# Designing a nanobody against an HTH merR-type domain protein

The target is an HTH merR-type domain-containing protein from Priestia endophytica.

Target sequence: MSKNYTMKELVEQYNVSEDTLRYYEKIELLPPVDRKANGHRVYKEVHKETLKMIKCLKKTGMSLQQYLQALNVQLTENELHELDHIFDQNNG

Starting nanobody sequence: QVQLVESGGGLVRTGGSLRLSCAASGSSSIILRAKWYRQAPGLQREWIATITGIGYTRYASSVEGRFTGSRENEETVYLYLNNLEPEDTAVYYCEVFLLGSERSYWGQGTQVTVSS

Structure prediction before any mutation:
Amino acid sequence: MSKNYTMKELVEQYNVSEDTLRYYEKIELLPPVDRKANGHRVYKEVHKETLKMIKCLKKTGMSLQQYLQALNVQLTENELHELDHIFDQNNG
Amino acid sequence: QVQLVESGGGLVRTGGSLRLSCAASGSSSIILRAKWYRQAPGLQREWIATITGIGYTRYASSVEGRFTGSRENEETVYLYLNNLEPEDTAVYYCEVFLLGSERSYWGQGTQVTVSS
């Protein structure tokens, strides 16, 4: 499921400035950012996950490999549980 | 000092494949985002792929489905070039943004030549 975020929400959640978000967009560290008709930025899950990764790497000093391995383990467990749940519903 | 090294170019026949490599060396650095570009003789440099640290990838329409970007580790990314055509002949460049330095670096380029 896709969720949208405002600039204000990301600033508060990840303790980054608006200028930092604009910079990350300019250097394409963030994937392309959509705009509403009123010109306001629309951030998506991929933008949030990018900021989450950067915050974690800076805060903990862990390697990117360590981060991705931890993330992959969490997603794999969730994916397996989600698939088992779906199959159980269909059979039940 | 950070050094960015591209490799993997060469001469290949139409329909062939190559794997390009882009590696950051020196201090332990994390590639947060890598972009691949190419420049054919007499043409402007063209963006072709973006790979981010969380695994987001995006491709130019001219190469989508034939080229695949991937990460080997914190300091190395690849670009797999498949089903190559003579029009893919170009110098290929990578540009990376590193966590530690918070700067972008360009490689010197690697030549890809596709013969008919």

Every structure and outcome here is a prediction, and none rests on a binding measurement.

## Step 1: binder positions 53 and 54

The binder receives two replacements in CDR2, G to I at position 53 and I to V at position 54. The glycine only grazes target M53, L64 and L68, while the old isoleucine lies against target V46, E49, T50 and M53.

Computed binding goes up, and this design becomes the running best. Binder I53 rests on target M53 and L64, the smaller V54 keeps target T50 and M53, and binder framework residue E74 gains a hydrogen bond to the backbone of target L64. Fuller hydrophobic packing is a likely reason, although neither replacement can be credited alone.

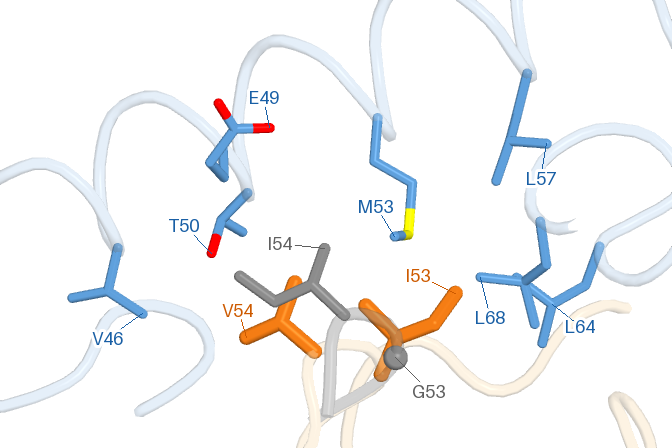
G to I at position 53 and I to V at position 54, with old side chains in gray, new ones in orange, and target residues, including T50, M53 and L64, in blue. The close-ups each come from a single predicted structure, whose polar contacts are dashed; only those that persist from model to model count as bonds in the text.

## Step 2: binder position 56

The replacement is Y to P at position 56 in CDR2, where the tyrosine leans on target P31 and P32.

The variant ranks lower than the running best and is set aside. Proline finds no lasting contact, and the binder shifts, bringing its V54 against target V46 and E49 and its R58 against target P32. Aromatic rings pair well with prolines, and in this setting the new contacts apparently fail to make up for losing that pairing.

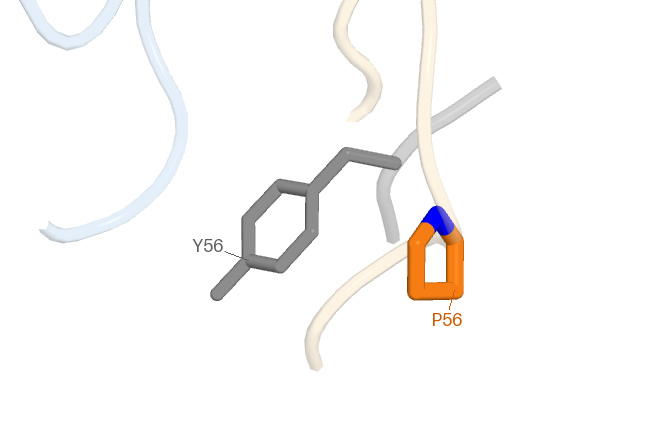
Y to P at position 56, with no target residue near enough to be drawn.

## Step 3: binder positions 32 and 97

This step combines L to I at position 32 in CDR1 with F to K at position 97 in CDR3. The leucine touches target L29 and I54, and the phenylalanine touches target Y23 and I27.

The pair is predicted to be highly damaging and is dropped. No reliable binding arrangement emerges. Placing a charge against hydrophobic residues is probably costly, but the different branching of isoleucine may also contribute.

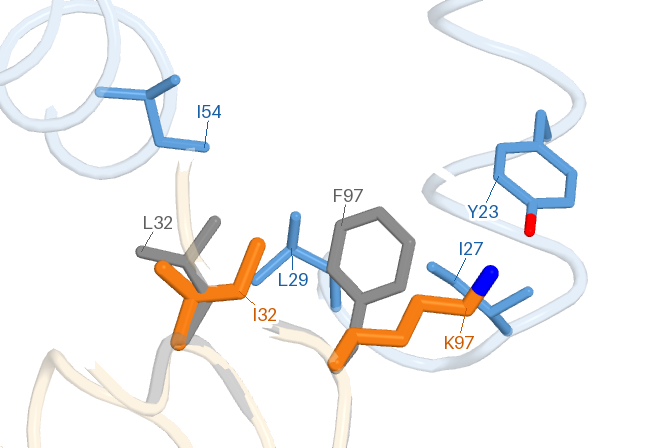
L to I at position 32 and F to K at position 97, with target Y23, I27, L29 and I54.

## Step 4: binder positions 53 and 102

Here I to G at position 53 accompanies E to R at position 102 in CDR3. The isoleucine sits on target M53 and L64, and the glutamate forms a salt bridge with target K58.

Computed binding goes down sharply, so the running best stands. The variant cannot be placed on the target with any certainty. Arginine would face a like charge and glycine gives up hydrophobic surface, so either or both could be responsible.

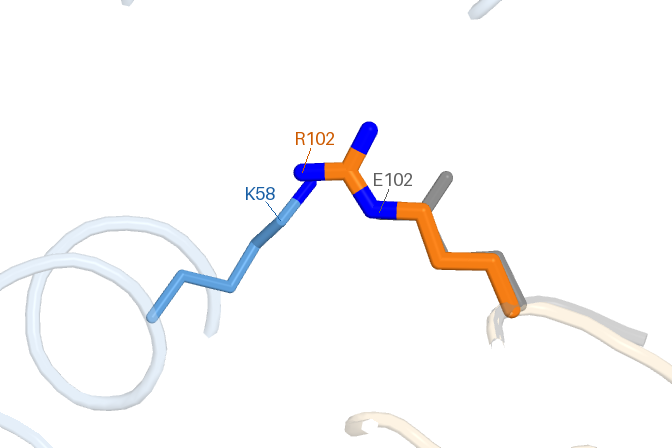
E to R at position 102, with target K58.

## Step 5: binder position 58

The replacement is R to Y at position 58 in CDR2. In the running best, this arginine makes a salt bridge with target E28.

The change is computed to be strongly unfavorable and is not kept. The complex has no well-defined pose. A neutral tyrosine cannot form the salt bridge, which may be helping to hold CDR2 in its present arrangement.

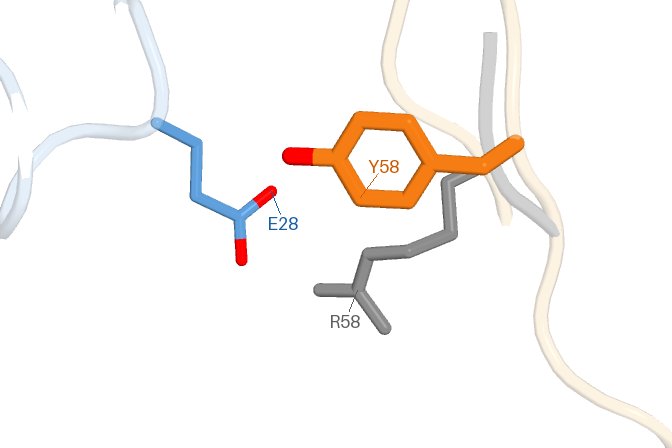
R to Y at position 58, with target E28.

## Step 6: binder position 56

Y to F at position 56 removes only the hydroxyl from the ring that lies against target P31 and P32.

This is predicted to be harmful, and tyrosine stays. Phenylalanine still meets both prolines, but binder L99 in CDR3 loses touch with target L57. The hydroxyl may influence how this version of the binder sits, though the local contacts do not explain the result.

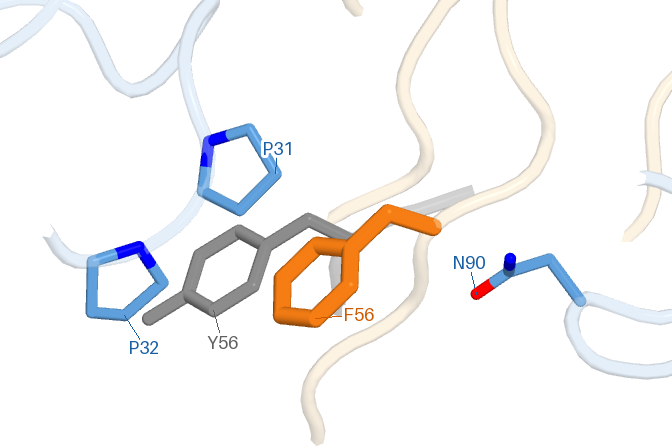
Y to F at position 56, with target P31, P32 and N90.

## Step 7: binder position 52

The replacement is T to L at position 52 in CDR2, where threonine makes only glancing contact with target E28 and L29.

The design ranks lower and is discarded. Leucine reaches target L29, L30 and P31, but binder R33 parts from target L29, binder F97 parts from target Y23, and binder T50 loses its hydrogen bond to target E28. What leucine adds seems too little to repay these disturbances.

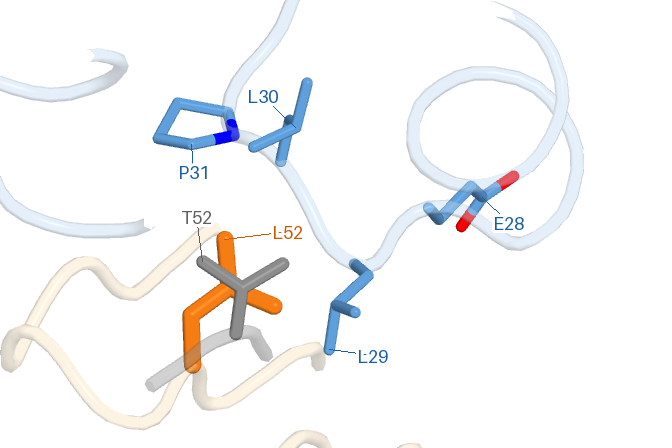
T to L at position 52, with target E28, L29, L30 and P31.

## Step 8: binder position 32

L to E at position 32 alters the CDR1 side chain that nestles against target L29 and I54.

Computed binding goes down steeply, and leucine is retained. No dependable pose is found. Glutamate probably has to shed water to approach these hydrophobic residues, and neither offers its charge a partner.

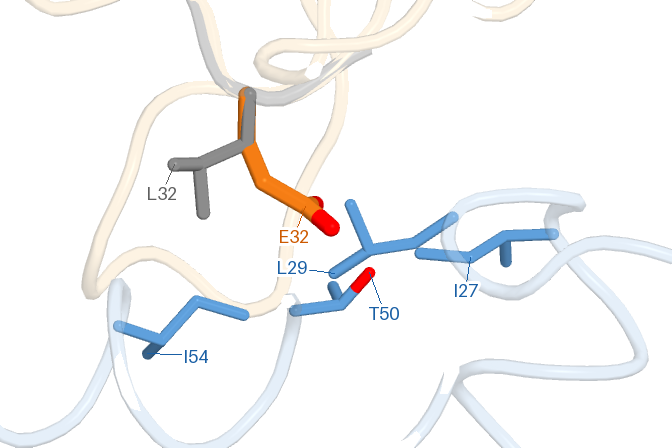
L to E at position 32, with target I27, L29, T50 and I54.

## Step 9: binder position 30

This step makes the replacement I to W at position 30 in CDR1. The isoleucine just brushes target L57 and M62.

Tryptophan is computed to be unfavorable, leaving the running best unchanged. Its ring lies against target L57, S63 and L64, so the contacts alone do not account for the decline. Fitting so large a group here may carry a cost in strain.

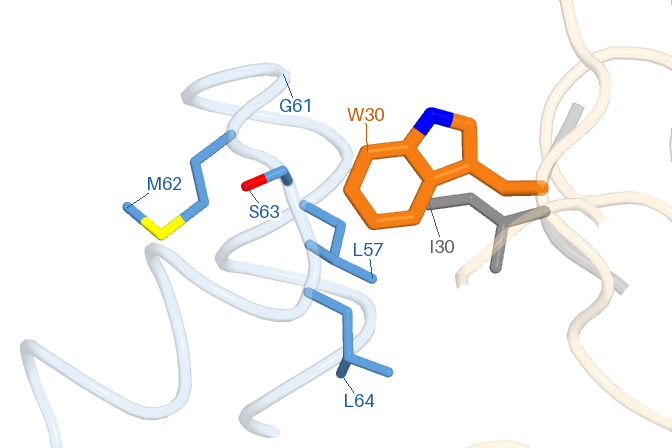
I to W at position 30, with target L57, M62, S63 and L64.

## Step 10: binder position 56

The replacement is Y to R at position 56, whose ring rests on target P31 and P32.

The variant ranks far lower and is not carried forward. Its placement on the target is unresolved. A flexible, charged chain is probably a poor substitute for a ring beside these prolines, and it also adds positive charge near binder R58.

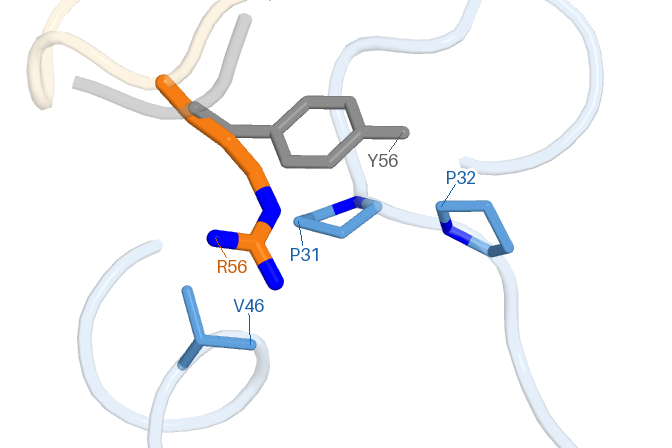
Y to R at position 56, with target P31, P32 and V46.

## Step 11: binder positions 54 and 58

V to W at position 54 is paired with R to P at position 58. The valine contacts target T50 and M53, and the arginine forms its salt bridge with target E28.

Together they are predicted to be severely damaging, and both are dropped. The prediction settles on no clear complex. Tryptophan may crowd the target helix, while proline removes a charge and constrains the backbone, but these effects cannot be separated.

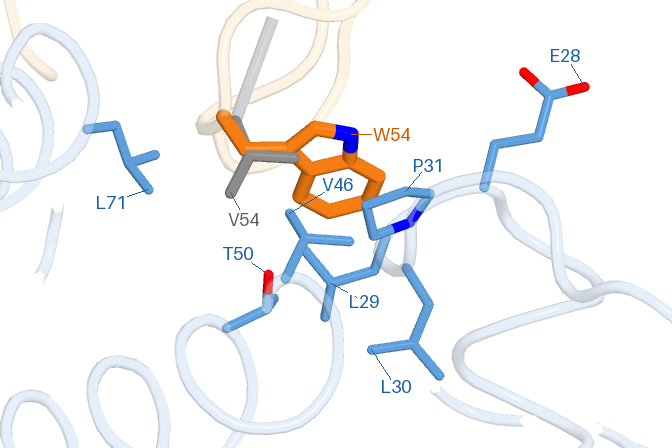
V to W at position 54, with target residues including P31, V46 and T50.

## Step 12: binder position 32

L to Y at position 32 puts an aromatic side chain where leucine meets target L29 and I54.

The replacement is computed to be very unfavorable, so leucine remains. No trustworthy pose results. Tyrosine is uncharged but larger and polar at its tip, which, taken with step 8, suggests that this site selects for a compact nonpolar shape.

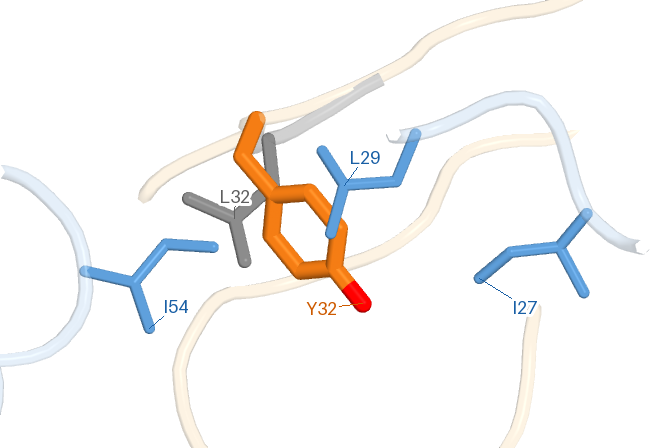
L to Y at position 32, with target I27, L29 and I54.

## Step 13: binder position 52

T to Y at position 52 puts an aromatic side chain where threonine lightly touches target E28 and L29.

The replacement is predicted to be advantageous and joins the running best. Tyrosine spreads across target E28, L30 and P31, and the pose shifts so that binder I53 meets target T50 and binder V54 meets target V46. In exchange, binder L32 leaves target I54, binder R33 leaves target L29, and binder T50 loses its hydrogen bond to target E28.

Leucine incurs some of the same losses in step 7. The difference may be that a flat ring fits this target loop better and seats the rest of CDR2 more favorably.

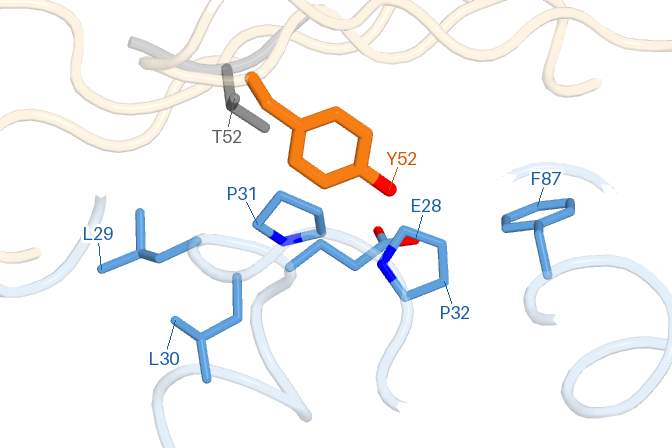
T to Y at position 52, with target E28, L29, L30, P31, P32 and F87.

## Step 14: binder positions 35 and 52

The replacements are K to L at position 35 in CDR1 and Y to D at position 52. The lysine lies along target E28 and forms a salt bridge with it, while the tyrosine covers target E28, L30 and P31.

Computed binding goes down by a wide margin, and neither is kept. The variant has no convincing pose. Removing a positive charge and adding a negative one near target E28 probably creates repulsion, and losing the ring may compound it.

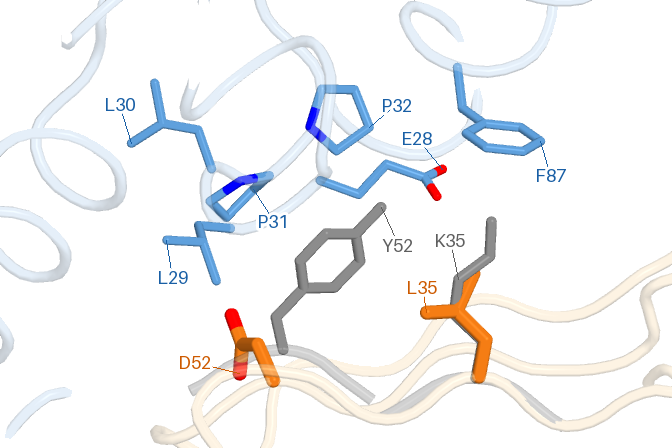
K to L at position 35 and Y to D at position 52, with target residues including E28, L30 and P31.

## Step 15: binder positions 52 and 102

Y to D at position 52 now comes with E to W at position 102. The tyrosine contacts target E28, L30 and P31, and the glutamate pairs with target K58.

This design ranks much lower than the running best and is rejected. Its binding geometry is uncertain. Aspartate is a suspect because it also appears in step 14, but the lost salt bridge could matter as much.

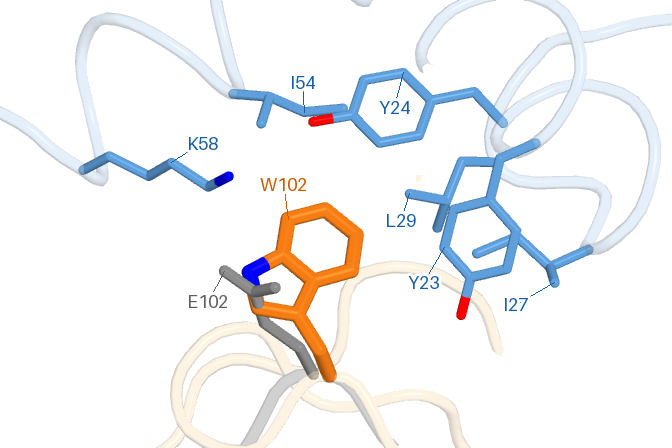
E to W at position 102, with target residues including Y23, Y24 and K58.

## Step 16: binder position 58

R to Y at position 58 is tried on a running best that now carries Y52. In this pose the arginine lies against target D84 and F87 and forms salt bridges with target D84 and D88.

The replacement is predicted to be tolerated, ranking about level, and the running best stays as it is. Tyrosine settles on target P32 as the pose shifts, binder Y52 gains target L29, and binder I53 loses target T50. The contrast with step 5 suggests that, with Y52 present, the binder depends less on this arginine.

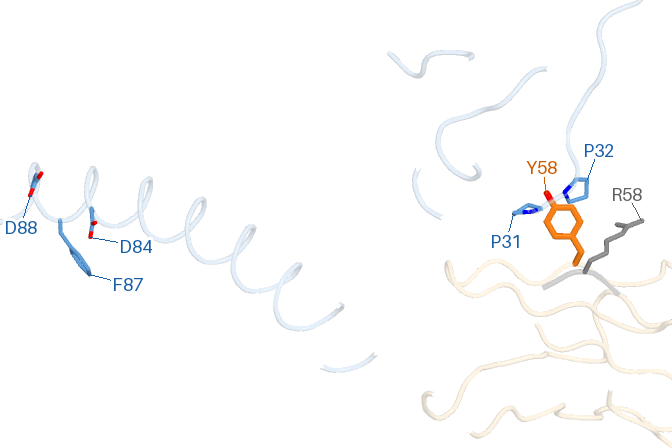
R to Y at position 58, with target P32, D84, F87 and D88.

## Step 17: binder position 56

Y to P at position 56 is also tried on the design carrying Y52. Binder Y56 now touches target P31, P32, L75, L80 and L83, and it makes hydrogen bonds to the backbone and side chain of target D84.

The variant ranks higher and becomes the running best. Proline holds no persistent contact, but the pose shifts, returning binder L32 to target I54 and separating binder I53 from target T50. The contacts do not readily explain the gain. Proline may hold CDR2 in a shape that suits binder Y52, the only sequence difference from the variant in step 2.

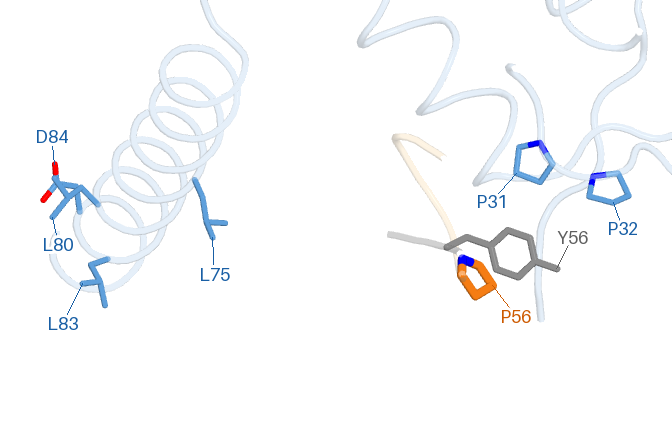
Y to P at position 56, with target P31, P32, L75, L80, L83 and D84.

## Step 18: binder positions 52 and 53

Y to T at position 52 and I to G at position 53 restore two starting residues. The tyrosine rests on target L30 and P31, and the isoleucine on target M53.

The combination is predicted to be very harmful and is not adopted. No reliable pose remains. With proline at binder position 56, trimming both side chains probably leaves CDR2 too little surface against the target, although the share of each is unknown.

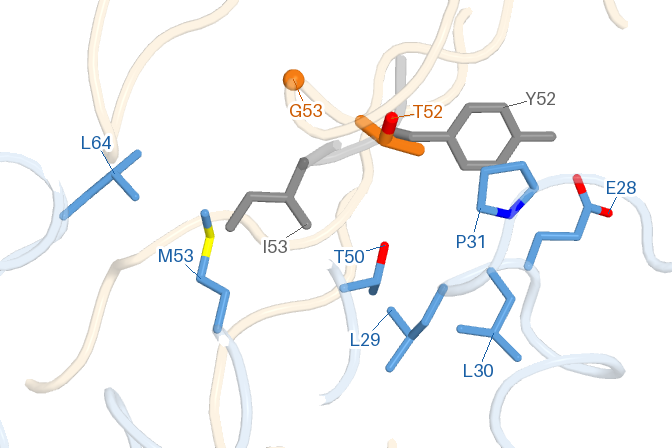
Y to T at position 52 and I to G at position 53, with target residues including L30, P31 and M53.

## The best design

The design from step 17 is the best overall. It ranks far higher than the start, and its interface is predicted with confidence. It carries T to Y at position 52, G to I at position 53, I to V at position 54 and Y to P at position 56.

Final sequence: QVQLVESGGGLVRTGGSLRLSCAASGSSSIILRAKWYRQAPGLQREWIATIYIVGPTRYASSVEGRFTGSRENEETVYLYLNNLEPEDTAVYYCEVFLLGSERSYWGQGTQVTVSS

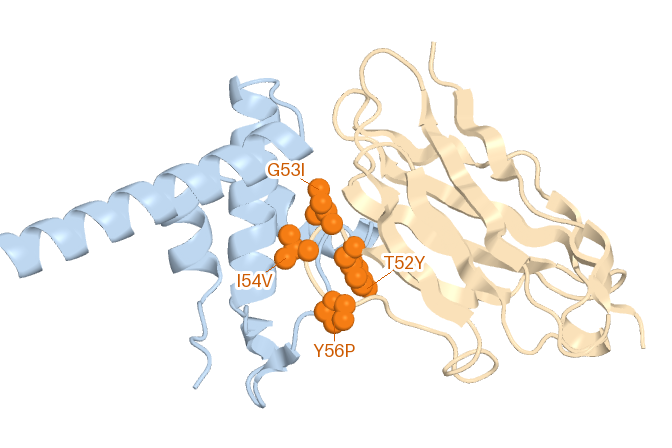
The whole final complex, with the target in pale blue, the binder in pale orange, and side chains that differ from the start as orange spheres.

## What this target wants from a binder

The predictions favor a CDR2 with an aromatic Y52 against target L30 and P31, followed by aliphatic I53 and V54 on the target helix bearing V46, E49, T50 and M53. Binder I30, L32, F97 and L99 extend the nonpolar surface over target I27, L29, I54 and L57.

Polar contacts complete the modelled interface. Binder K35 pairs with target E28 and binder E102 with target K58, while binder R33 and E74 make hydrogen bonds to the backbones of target I27 and L64, respectively. Keeping both salt bridges appears favored, although neither is tested by a lone replacement.

The predictions disfavor glutamate or tyrosine at binder position 32, tryptophan at 30 and leucine at 52. They also disfavor the paired replacements that include lysine at 97, aspartate at 52, glycine at 53 or tryptophan at 54.

Binder positions 56 and 58 depend on their neighbors. With T52, the predictions prefer tyrosine at 56 over phenylalanine, arginine or proline, and arginine at 58 over tyrosine. With Y52, they accept either residue at 58 and favor proline at 56.